Designing an antibody against a flea replication factor A protein 3

The target is a putative replication factor A protein 3 from the flea family Pulicidae, possibly just one domain of the protein. The site spans a short helix, several strands and nearby loops, and the binder is an antibody Fv with a heavy chain and a light chain. All structures and binding outcomes here are computed, and none has been checked by experiment.

Target sequence: MTVKKANGAYMRTCNGMVSLTGLVNNVDSSGRYLNIETTDKINVKVVLNEPLSEALHGWVEIVGQPMGKDTINCSQYVIIQAEKDAEEFDVKAYNYLVHLLNNAHDAFLFEP

Starting design: VH: EVKLHQSGAELVNPGASVKISCKAPGYNLATYYFEWVKQRPGHGLEWIGEILSILGKTNYNEKFKDKATFTADTSSNTAYMQLSSLTSDDSAVYYCAKGSYDYWGQGTTVTVSS VL: DIELTQSPSSMYASLGERVTITCKASQDIRKYLNWFQQKPGKSPKTLIYHANLLADGVPSRFSGSGSGQDYSLIISSLEFEDMGIYYCLQDYSDPETFGGGTKLELK

Here is the predicted structure of the unmutated complex.
């Protein structure tokens, strides 16, 4: 199944499962909720299937089902960049890719 | 403890304006959608609109676009809804809520006198 | 605007009974339908997100189902604390719209 890449702005309009990338702000005290700031600076609450036993930081990819405008039900996650000051994730390139993917269907579908 | 706290009840004259506040201590209001909802007895719930101030985004229900105005003050971490040109139809309980509706304010009762 | 029609508008049910409340949308809303419970004098409380995802802290006797235009909230075994008014909300398309509500009363 192809999972559509999104950011905060596009997460609401995506059909089904999305891939959402963000910088971890914190994990709540229960370990069940991860708070991330998306590449377009929207705070999103990530509902985890398994509680985390320790802090998580850095850039992560969340694959999951949006539950509204600012919440996603996480199926799986991948740590992209564990260190905050390491090589920085290219948020501008990511947001540009998200924009292209969300508008490419119309352009591709009607190109001669 | 993250909670939404709304300003107190208002008794106002027809034609006046009222400004309802919604405070969100403990998190940055600018980076979340905030929803505004109206509830009148016998009319259920109506979505007034939403604000996401970090992107400068407001979305109004067309029914309320000339009635309601959303603002936010990030320094006080407070969202506001102003209701103008009040009539008896505006007598209601007004709620703010976080964009996923996992937190609601306690409601603000507005009563427009006859 | 997308219209949501809840059925029934009110109902009586006995403790332990299975309760089903329906919400029909005027168009396909792709499971962007949420369920709320409101008790007298209180703010609404979210029960179900995205047609069938149970909100945190909500008892497992609550469940949701549906797709397209037709959605249901199910209480598998009614408890005293479940009395109140239930609303559906679509957040698929602006303006967001609520159903008319279903009042659930003890028989």
């Amino acid at each position: 199944m192809t999972v559509k890449k999104a950011n905060g702005a596009y997460m609401r309009t995506c059909n089904g499962m999305v891939s959402l990338t963000g910088l971890v702000n914190n994990v709540d005290s229960s370990g069940r909720y991860l708070n991330i700031e998306t590449t377009d600076k929207i705070n999103v609450k990530v509902v985890l299937n398994e509680p985390l036993s320790e802090a998580l930081h850095g850039w992560v990819e969340i694959v999951g089902q949006p539950m509204g405008k600012d919440t996603i039900n996480c199926s799986q996650y991948v740590i992209i960049q564990a260190e905050k000051d390491a090589e920085e994730f290219d948020v501008k390139a990511y947001n540009y890719l998200v924009h292209l993917l969300n508008n490419a269907h119309d352009a591709f579908l009607f190109e001669p | 403890e993250v909670k939404l706290h709304q300003s107190g009840a208002e008794l106002v004259n027809p034609g006046a304006s009222v400004k309802i506040s919604c405070k969100a201590p403990g998190y940055n209001l600018a980076t979340y959608y905030f929803e505004w909802v109206k509830q009148r007895p016998g009319h259920g719930l109506e979505w007034i609109g939403e604000i996401l101030s970090i992107l400068g985004k407001t979305n109004y229900n067309e029914k309320f676009k000339d009635k309601a105005t959303f603002t936010a003050d990030t320094s006080s971490n407070t969202a506001y809804m102003q209701l103008s040109s009040l009539t008896s139809d505006d007598s209601a309980v007004y709620y703010c809520a976080k964009g996923s509706y996992d937190y609601w304010g306690q409601g603000t009762t507005v009563t427009v006198s006859s | 605007d997308i219209e949501l029609t809840q059925s029934p508008s009110s109902m009586y049910a006995s403790l332990g009974e299975r309760v089903t409340i329906t919400c029909k949308a005027s168009q396909d809303i792709r499971k962007y339908l949420n369920w709320f419970q409101q008790k007298p004098g209180k703010s609404p409380k979210t029960l179900i997100y995205h047609a069938n995802l149970l909100a945190d802290g909500v008892p497992s006797r609550f469940s949701g189902s549906g797709s397209g235009q037709d959605y249901s909230l199910i209480i598998s075994s009614l408890e005293f604390e479940d009395m109140g008014i239930y609303y559906c909300l679509q957040d698929y398309s602006d303006p967001e719209t609520f159903g008319g509500g279903t009042k659930l009363e003890l028989k």

Residues are numbered sequentially along each chain, without a standard antibody scheme. The site mixes charged side chains (R12, K41, K45, K69 and D70) with polar ones (N15, N43 and Q65) and the hydrophobic I42 and M67. Each trial mutates the current lead, meaning the best design so far, and is compared with it. The starting design is the first lead.

1. Does light-chain D91F leave binding unchanged? No, predicted binding goes down. D91, in CDR-L3, only grazes target R12 and G68, and the phenylalanine variant has no reliable bound pose from which to read new contacts. Such a slight contact does not explain the loss, although a large nonpolar ring may sit poorly where a small acid lay near an arginine.

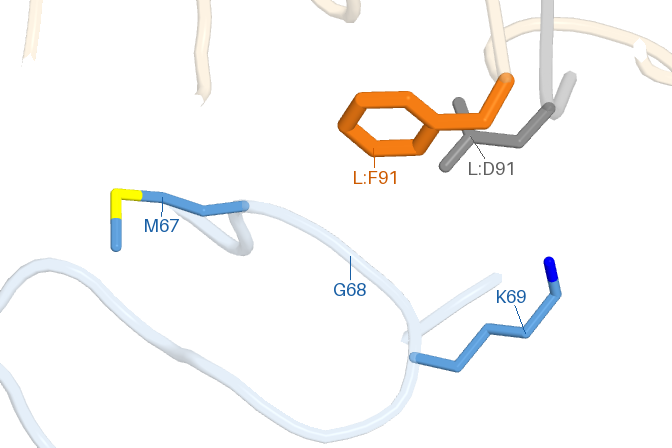
Light-chain D91F is shown near target M67, G68 and K69, with the old side chain in gray, the new one in orange and target residues in blue. Throughout, dashed lines are the polar contacts of just the one model drawn; the text goes by what most predictions agree on, which may be fewer bonds.

2. Is there any binding benefit from heavy-chain D102N? None, it is a predicted liability. D102, in CDR-H3, forms a salt bridge with target K45, whereas the asparagine variant cannot be placed on the target with confidence. Asparagine keeps nearly the same shape but has no charge, which suggests that the negative charge is what counts opposite this lysine.

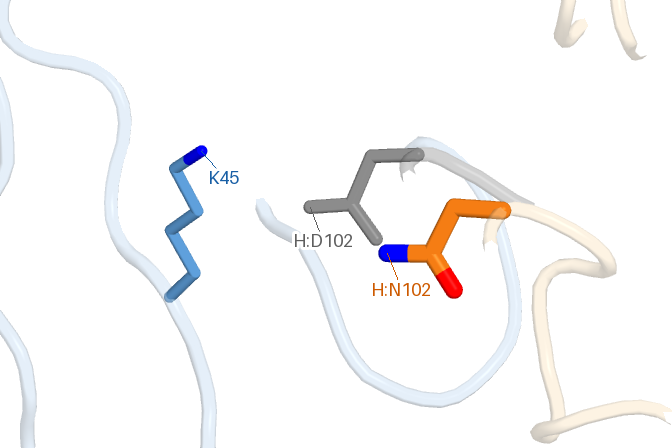
Heavy-chain D102N is shown with target K45.

3. Is heavy-chain Y33F likely to be harmful to binding? Yes, it is predicted to be harmful. This CDR-H1 tyrosine lies against target K69, and with phenylalanine the modelled complex becomes uncertain. Only the hydroxyl is removed, so it may be useful in these charged surroundings. The tyrosine shows no hydrogen bond to the target, however, and the contacts leave the cause open.

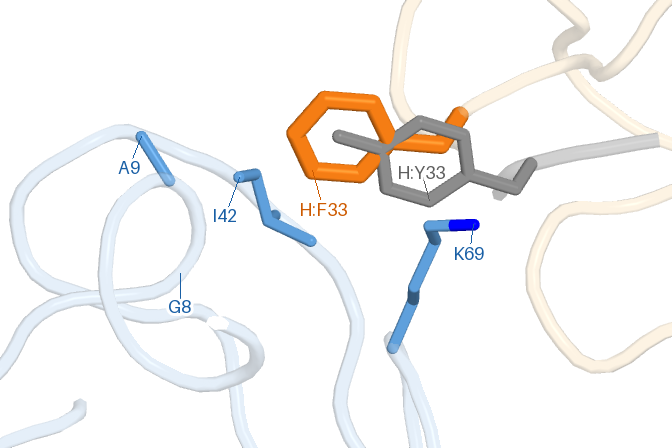
Heavy-chain Y33F is shown with target G8, A9, I42 and K69.

4. Would the heavy-chain S100I variant be preferred over the current lead for engaging the target? No, the current lead is predicted to bind better. S100, in CDR-H3, hydrogen-bonds to target D70, while the isoleucine variant finds no convincing position. A branched hydrocarbon cannot donate that bond, and it may also crowd the target loop that carries D70.

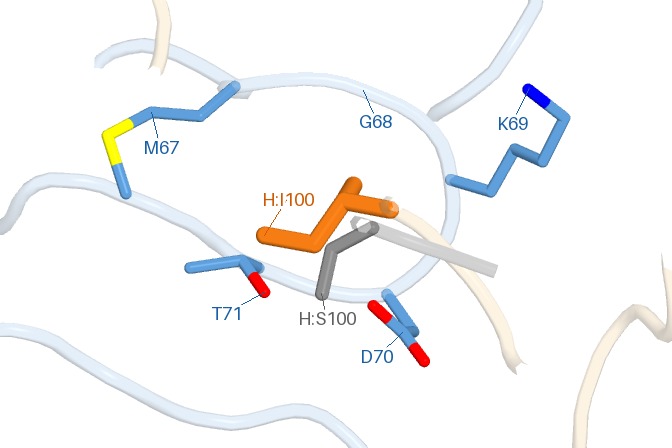
Heavy-chain S100I is shown beside the target stretch from M67 to T71.

5. Heavy-chain S100E would impair recognition of the target: true or false? True, recognition is predicted to suffer. The serine that bonds to target D70 gives way to a longer, acidic side chain, and again no trustworthy pose emerges. Repulsion from D70 is plausible, but the uncharged isoleucine also loses, so extra bulk or the missing hydroxyl accounts better for both results.

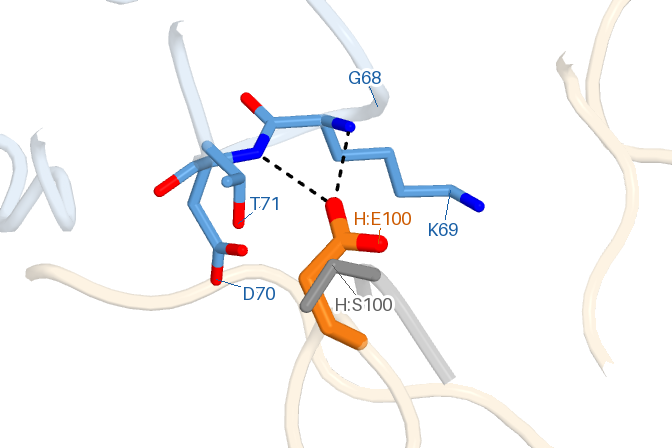
Heavy-chain S100E is shown with target G68, K69, D70 and T71.

6. Will the target be bound less tightly after heavy-chain Y32D? Yes, less tightly, according to the prediction. Y32, in CDR-H1, rests against target N43, and the aspartate variant has no well-defined binding arrangement. A short acid offers little of the broad surface of a tyrosine ring, so lost packing is a likely cause.

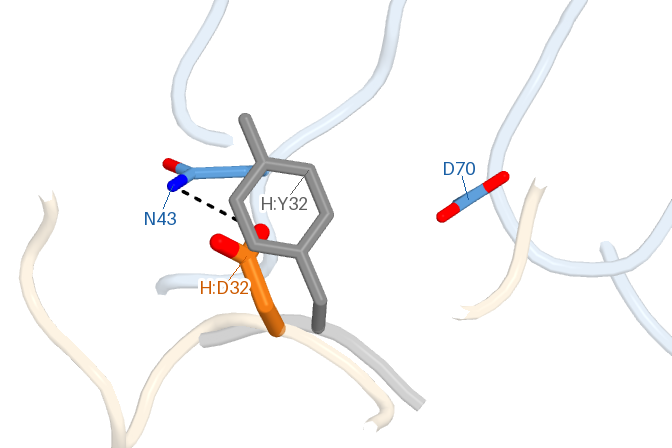
Heavy-chain Y32D is shown with target N43 and D70.

7. Does heavy-chain G99E leave binding unchanged? No, computed binding falls. G99, in CDR-H3, just brushes target K69 and D70, and with glutamate the placement of the antibody is in doubt. Glycine has no side chain and permits backbone angles that other residues resist. Glutamate could therefore crowd the site or reshape the loop, besides bringing a like charge toward D70.

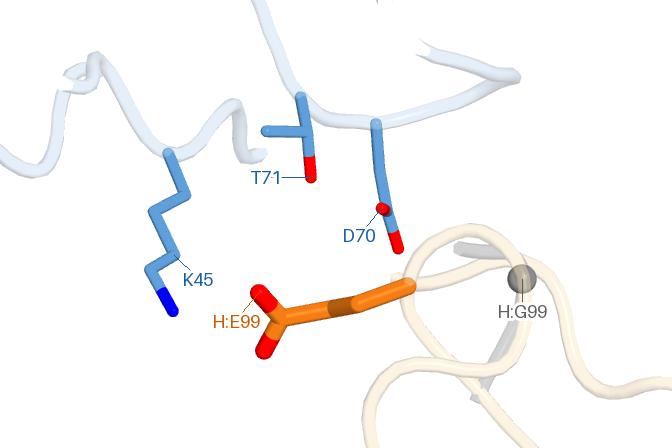
Heavy-chain G99E, laid onto the earlier design's pose, is shown with target K45, D70 and T71.

8. Is there any binding benefit from heavy-chain T31L together with heavy-chain S100R? None, the pair is a predicted liability. T31, in CDR-H1, hydrogen-bonds to target N43 through both its backbone and its side chain, and S100 bonds to D70. The double variant gives no dependable pose. Leucine lacks the threonine hydroxyl, and arginine, though opposite in charge to D70, is far larger than serine. Neither mutation is tried alone, so the blame cannot be assigned.

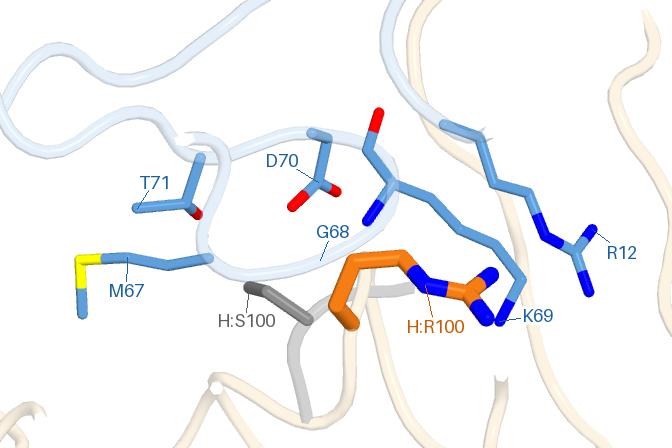
Heavy-chain S100R, with the variant laid onto the earlier design's pose, is shown with target R12 and M67 through T71.

9. Is heavy-chain G99S likely to be harmful to binding? Yes, the prediction is that it does harm. The glycine has only a faint contact with target K69 and D70, yet even serine leaves the complex without a settled pose. Since a small neutral residue loses as glutamate does, tight space or a need for glycine's backbone freedom is a better inference than charge.

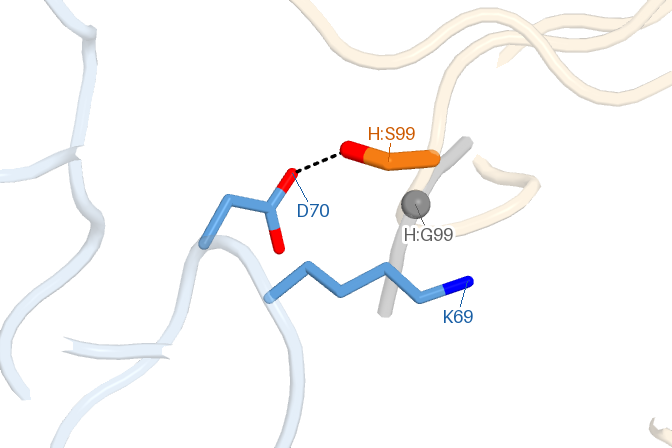
Heavy-chain G99S is shown with target K69 and D70.

10. Would the light-chain H50E variant be preferred over the current lead for engaging the target? No, the current lead has the better predicted binding. H50, in CDR-L2, sits against target Q65, and the glutamate variant cannot be positioned reliably. A flat ring may suit this uncharged neighbour better than a flexible acid, which is costly to shield from water. The starting design is still the current lead.

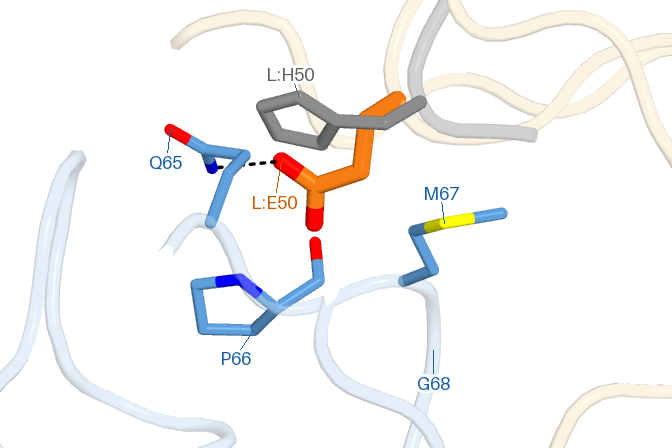
Light-chain H50E is shown with target Q65, P66, M67 and G68.

11. Light-chain L53H would impair recognition of the target: true or false? False, recognition is predicted to improve. At this CDR-L2 position, both leucine and histidine pack against target M67. A ring can lie favorably against methionine sulfur, and histidine may better tolerate nearby water. Elsewhere, heavy-chain Y33 gains packing with target R12, heavy-chain E35 and E50 lose their packing with K69, and heavy-chain S100 loses its bond to D70. These mixed changes do not clearly explain the gain, but they suggest that the serine bond is not indispensable. L53H is carried forward.

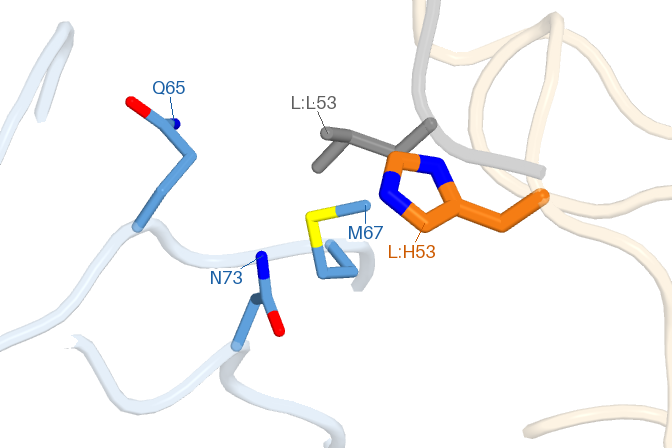
Light-chain L53H is shown with target Q65, M67 and N73.

12. Will the target be bound less tightly after heavy-chain K98M? No, about equally tightly in the prediction. K98, in CDR-H3, forms a salt bridge with target D70 in the starting design but scarcely reaches it in the current lead. Methionine makes no lasting target contact. Meanwhile, heavy-chain S100 regains its bond to D70, and light-chain D56 stops packing against target Y33. The lysine's charge seems to contribute little in this setting. With no gain from the mutation, the current lead keeps K98.

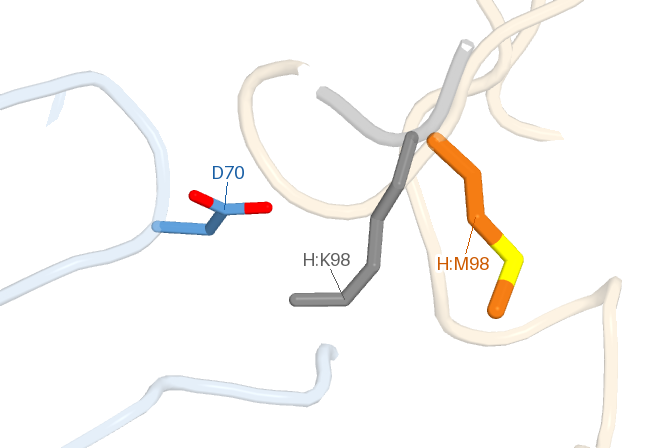
Heavy-chain K98M is shown with target D70.

13. Do heavy-chain I54V and light-chain R30D together leave binding unchanged? No, predicted binding goes up. In CDR-H2, I54 hardly touches target K41 in the current lead, whereas the smaller valine packs against it. In CDR-L1, R30 lies against target N15, while aspartate only skims N15 and G16. Heavy-chain T31 also picks up packing with target I42. Valine may let its loop settle closer, and aspartate may suit a site with several basic residues, but neither mutation can be credited separately. Both are carried forward.

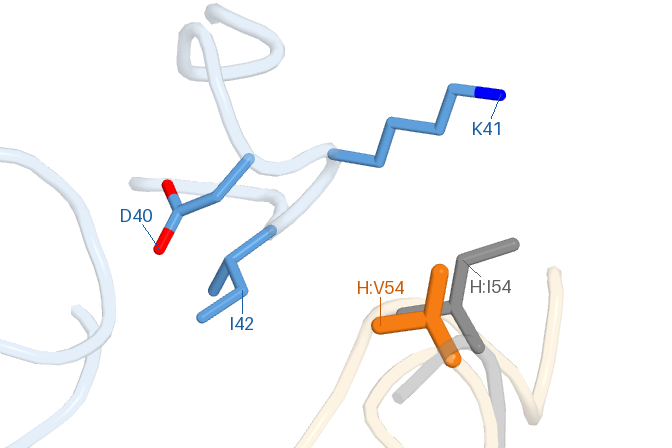
Heavy-chain I54V is shown with target D40, K41 and I42.

14. Is there any binding benefit from heavy-chain L52M? Yes, there is a predicted benefit. Leucine and methionine at this CDR-H2 position both rest on target I42. After the mutation, heavy-chain L55 also packs against target A9 and I42, and heavy-chain E35 recovers its packing with K69. In exchange, heavy-chain T31 loses its contact with I42, and light-chain E96 loses its salt bridge to R12. Unbranched, flexible methionine may let the loop fit this hydrophobic patch more fully. L52M joins the current lead.

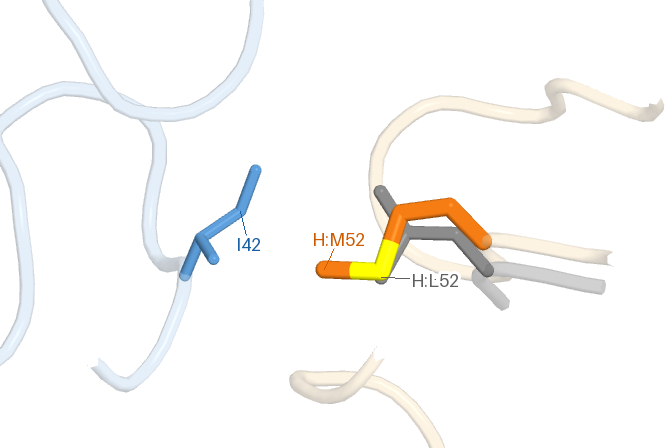
Heavy-chain L52M is shown with target I42.

15. Is heavy-chain T31Q likely to be harmful to binding? No, it is predicted to be beneficial. Threonine bonds to target N43 through both backbone and side chain. Glutamine keeps the backbone pairing and packs against N43, while forming new hydrogen bonds to target E37 and the backbone of K41. Its longer reach, and an amide that can both donate and accept hydrogen bonds, probably suit this polar strand surface. T31Q is carried forward.

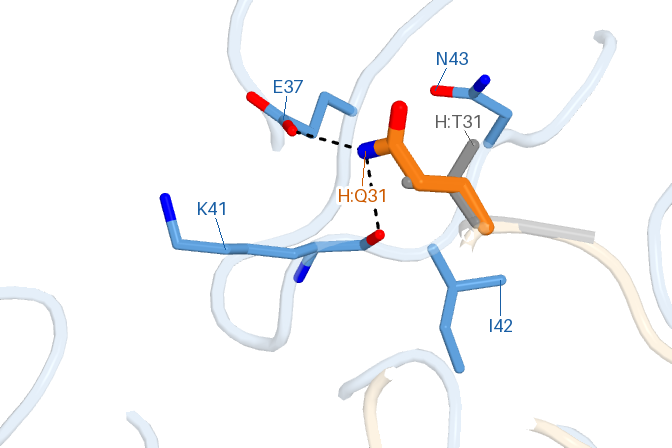
Heavy-chain T31Q is shown with target E37, K41, I42 and N43.

16. Would the heavy-chain Y32L variant be preferred over the current lead for engaging the target? No, the current lead is predicted to bind far better. Y32 still lies against target N43, and with leucine no credible pose remains. Both an acid and a hydrophobic chain lose at this position, which points to the tyrosine itself, perhaps its flat ring, as the feature that matters. The current lead keeps Y32.

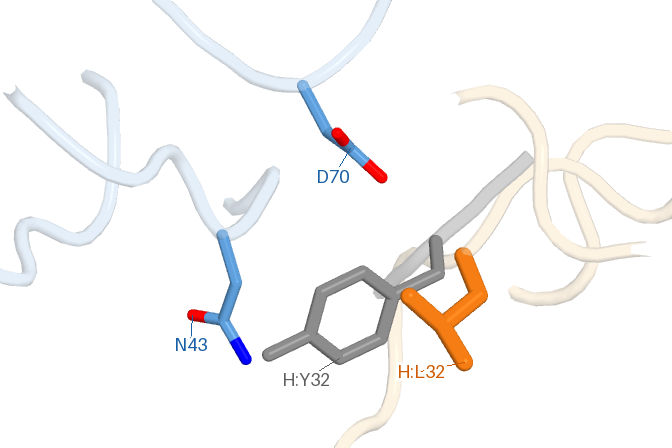
Heavy-chain Y32L, laid onto the earlier design's pose, is shown with target N43 and D70.

The best design overall is the one from trial 15, carrying heavy-chain T31Q, L52M and I54V with light-chain R30D and L53H. It is predicted to bind far better than the starting design, and its interface is modelled with confidence.

Final design: VH: EVKLHQSGAELVNPGASVKISCKAPGYNLAQYYFEWVKQRPGHGLEWIGEIMSVLGKTNYNEKFKDKATFTADTSSNTAYMQLSSLTSDDSAVYYCAKGSYDYWGQGTTVTVSS VL: DIELTQSPSSMYASLGERVTITCKASQDIDKYLNWFQQKPGKSPKTLIYHANHLADGVPSRFSGSGSGQDYSLIISSLEFEDMGIYYCLQDYSDPETFGGGTKLELK

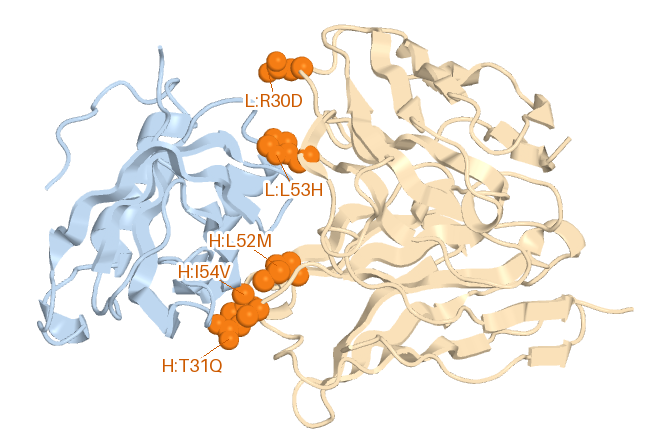
The whole final complex is shown with the target in pale blue, the binder in pale orange and the side chains that differ from the start as orange spheres.

What does this target want from a binder? The predictions favor acids facing its basic residues. In the final model, heavy-chain E35 and E50 and light-chain E96 pair with target K69, while heavy-chain E50 and light-chain D94 pair with R12. Those acids are never mutated here, so their value is inferred from contacts. The trials support keeping heavy-chain D102, which faces K45 at the start, and light-chain D91, although neither shows a clear contact in the final model.

Along the target strand from K41 to N43, the predictions favor a long polar side chain at heavy-chain Q31, tyrosines at heavy-chain Y32 and Y33, and hydrophobic packing from heavy-chain M52, V54 and L55. Around target Q65 and M67, they favor rings, supplied by light-chain Y49, H50 and H53, with light-chain Y32 and Y92 meeting the N15 loop. Beside target D70, they favor keeping heavy-chain G99 and S100 small, while the charge on heavy-chain K98 appears optional. The changes they disfavor are enlarging those two small residues, replacing heavy-chain Y32 or Y33, putting an acid at light-chain H50, and removing the acids at heavy-chain D102 or light-chain D91.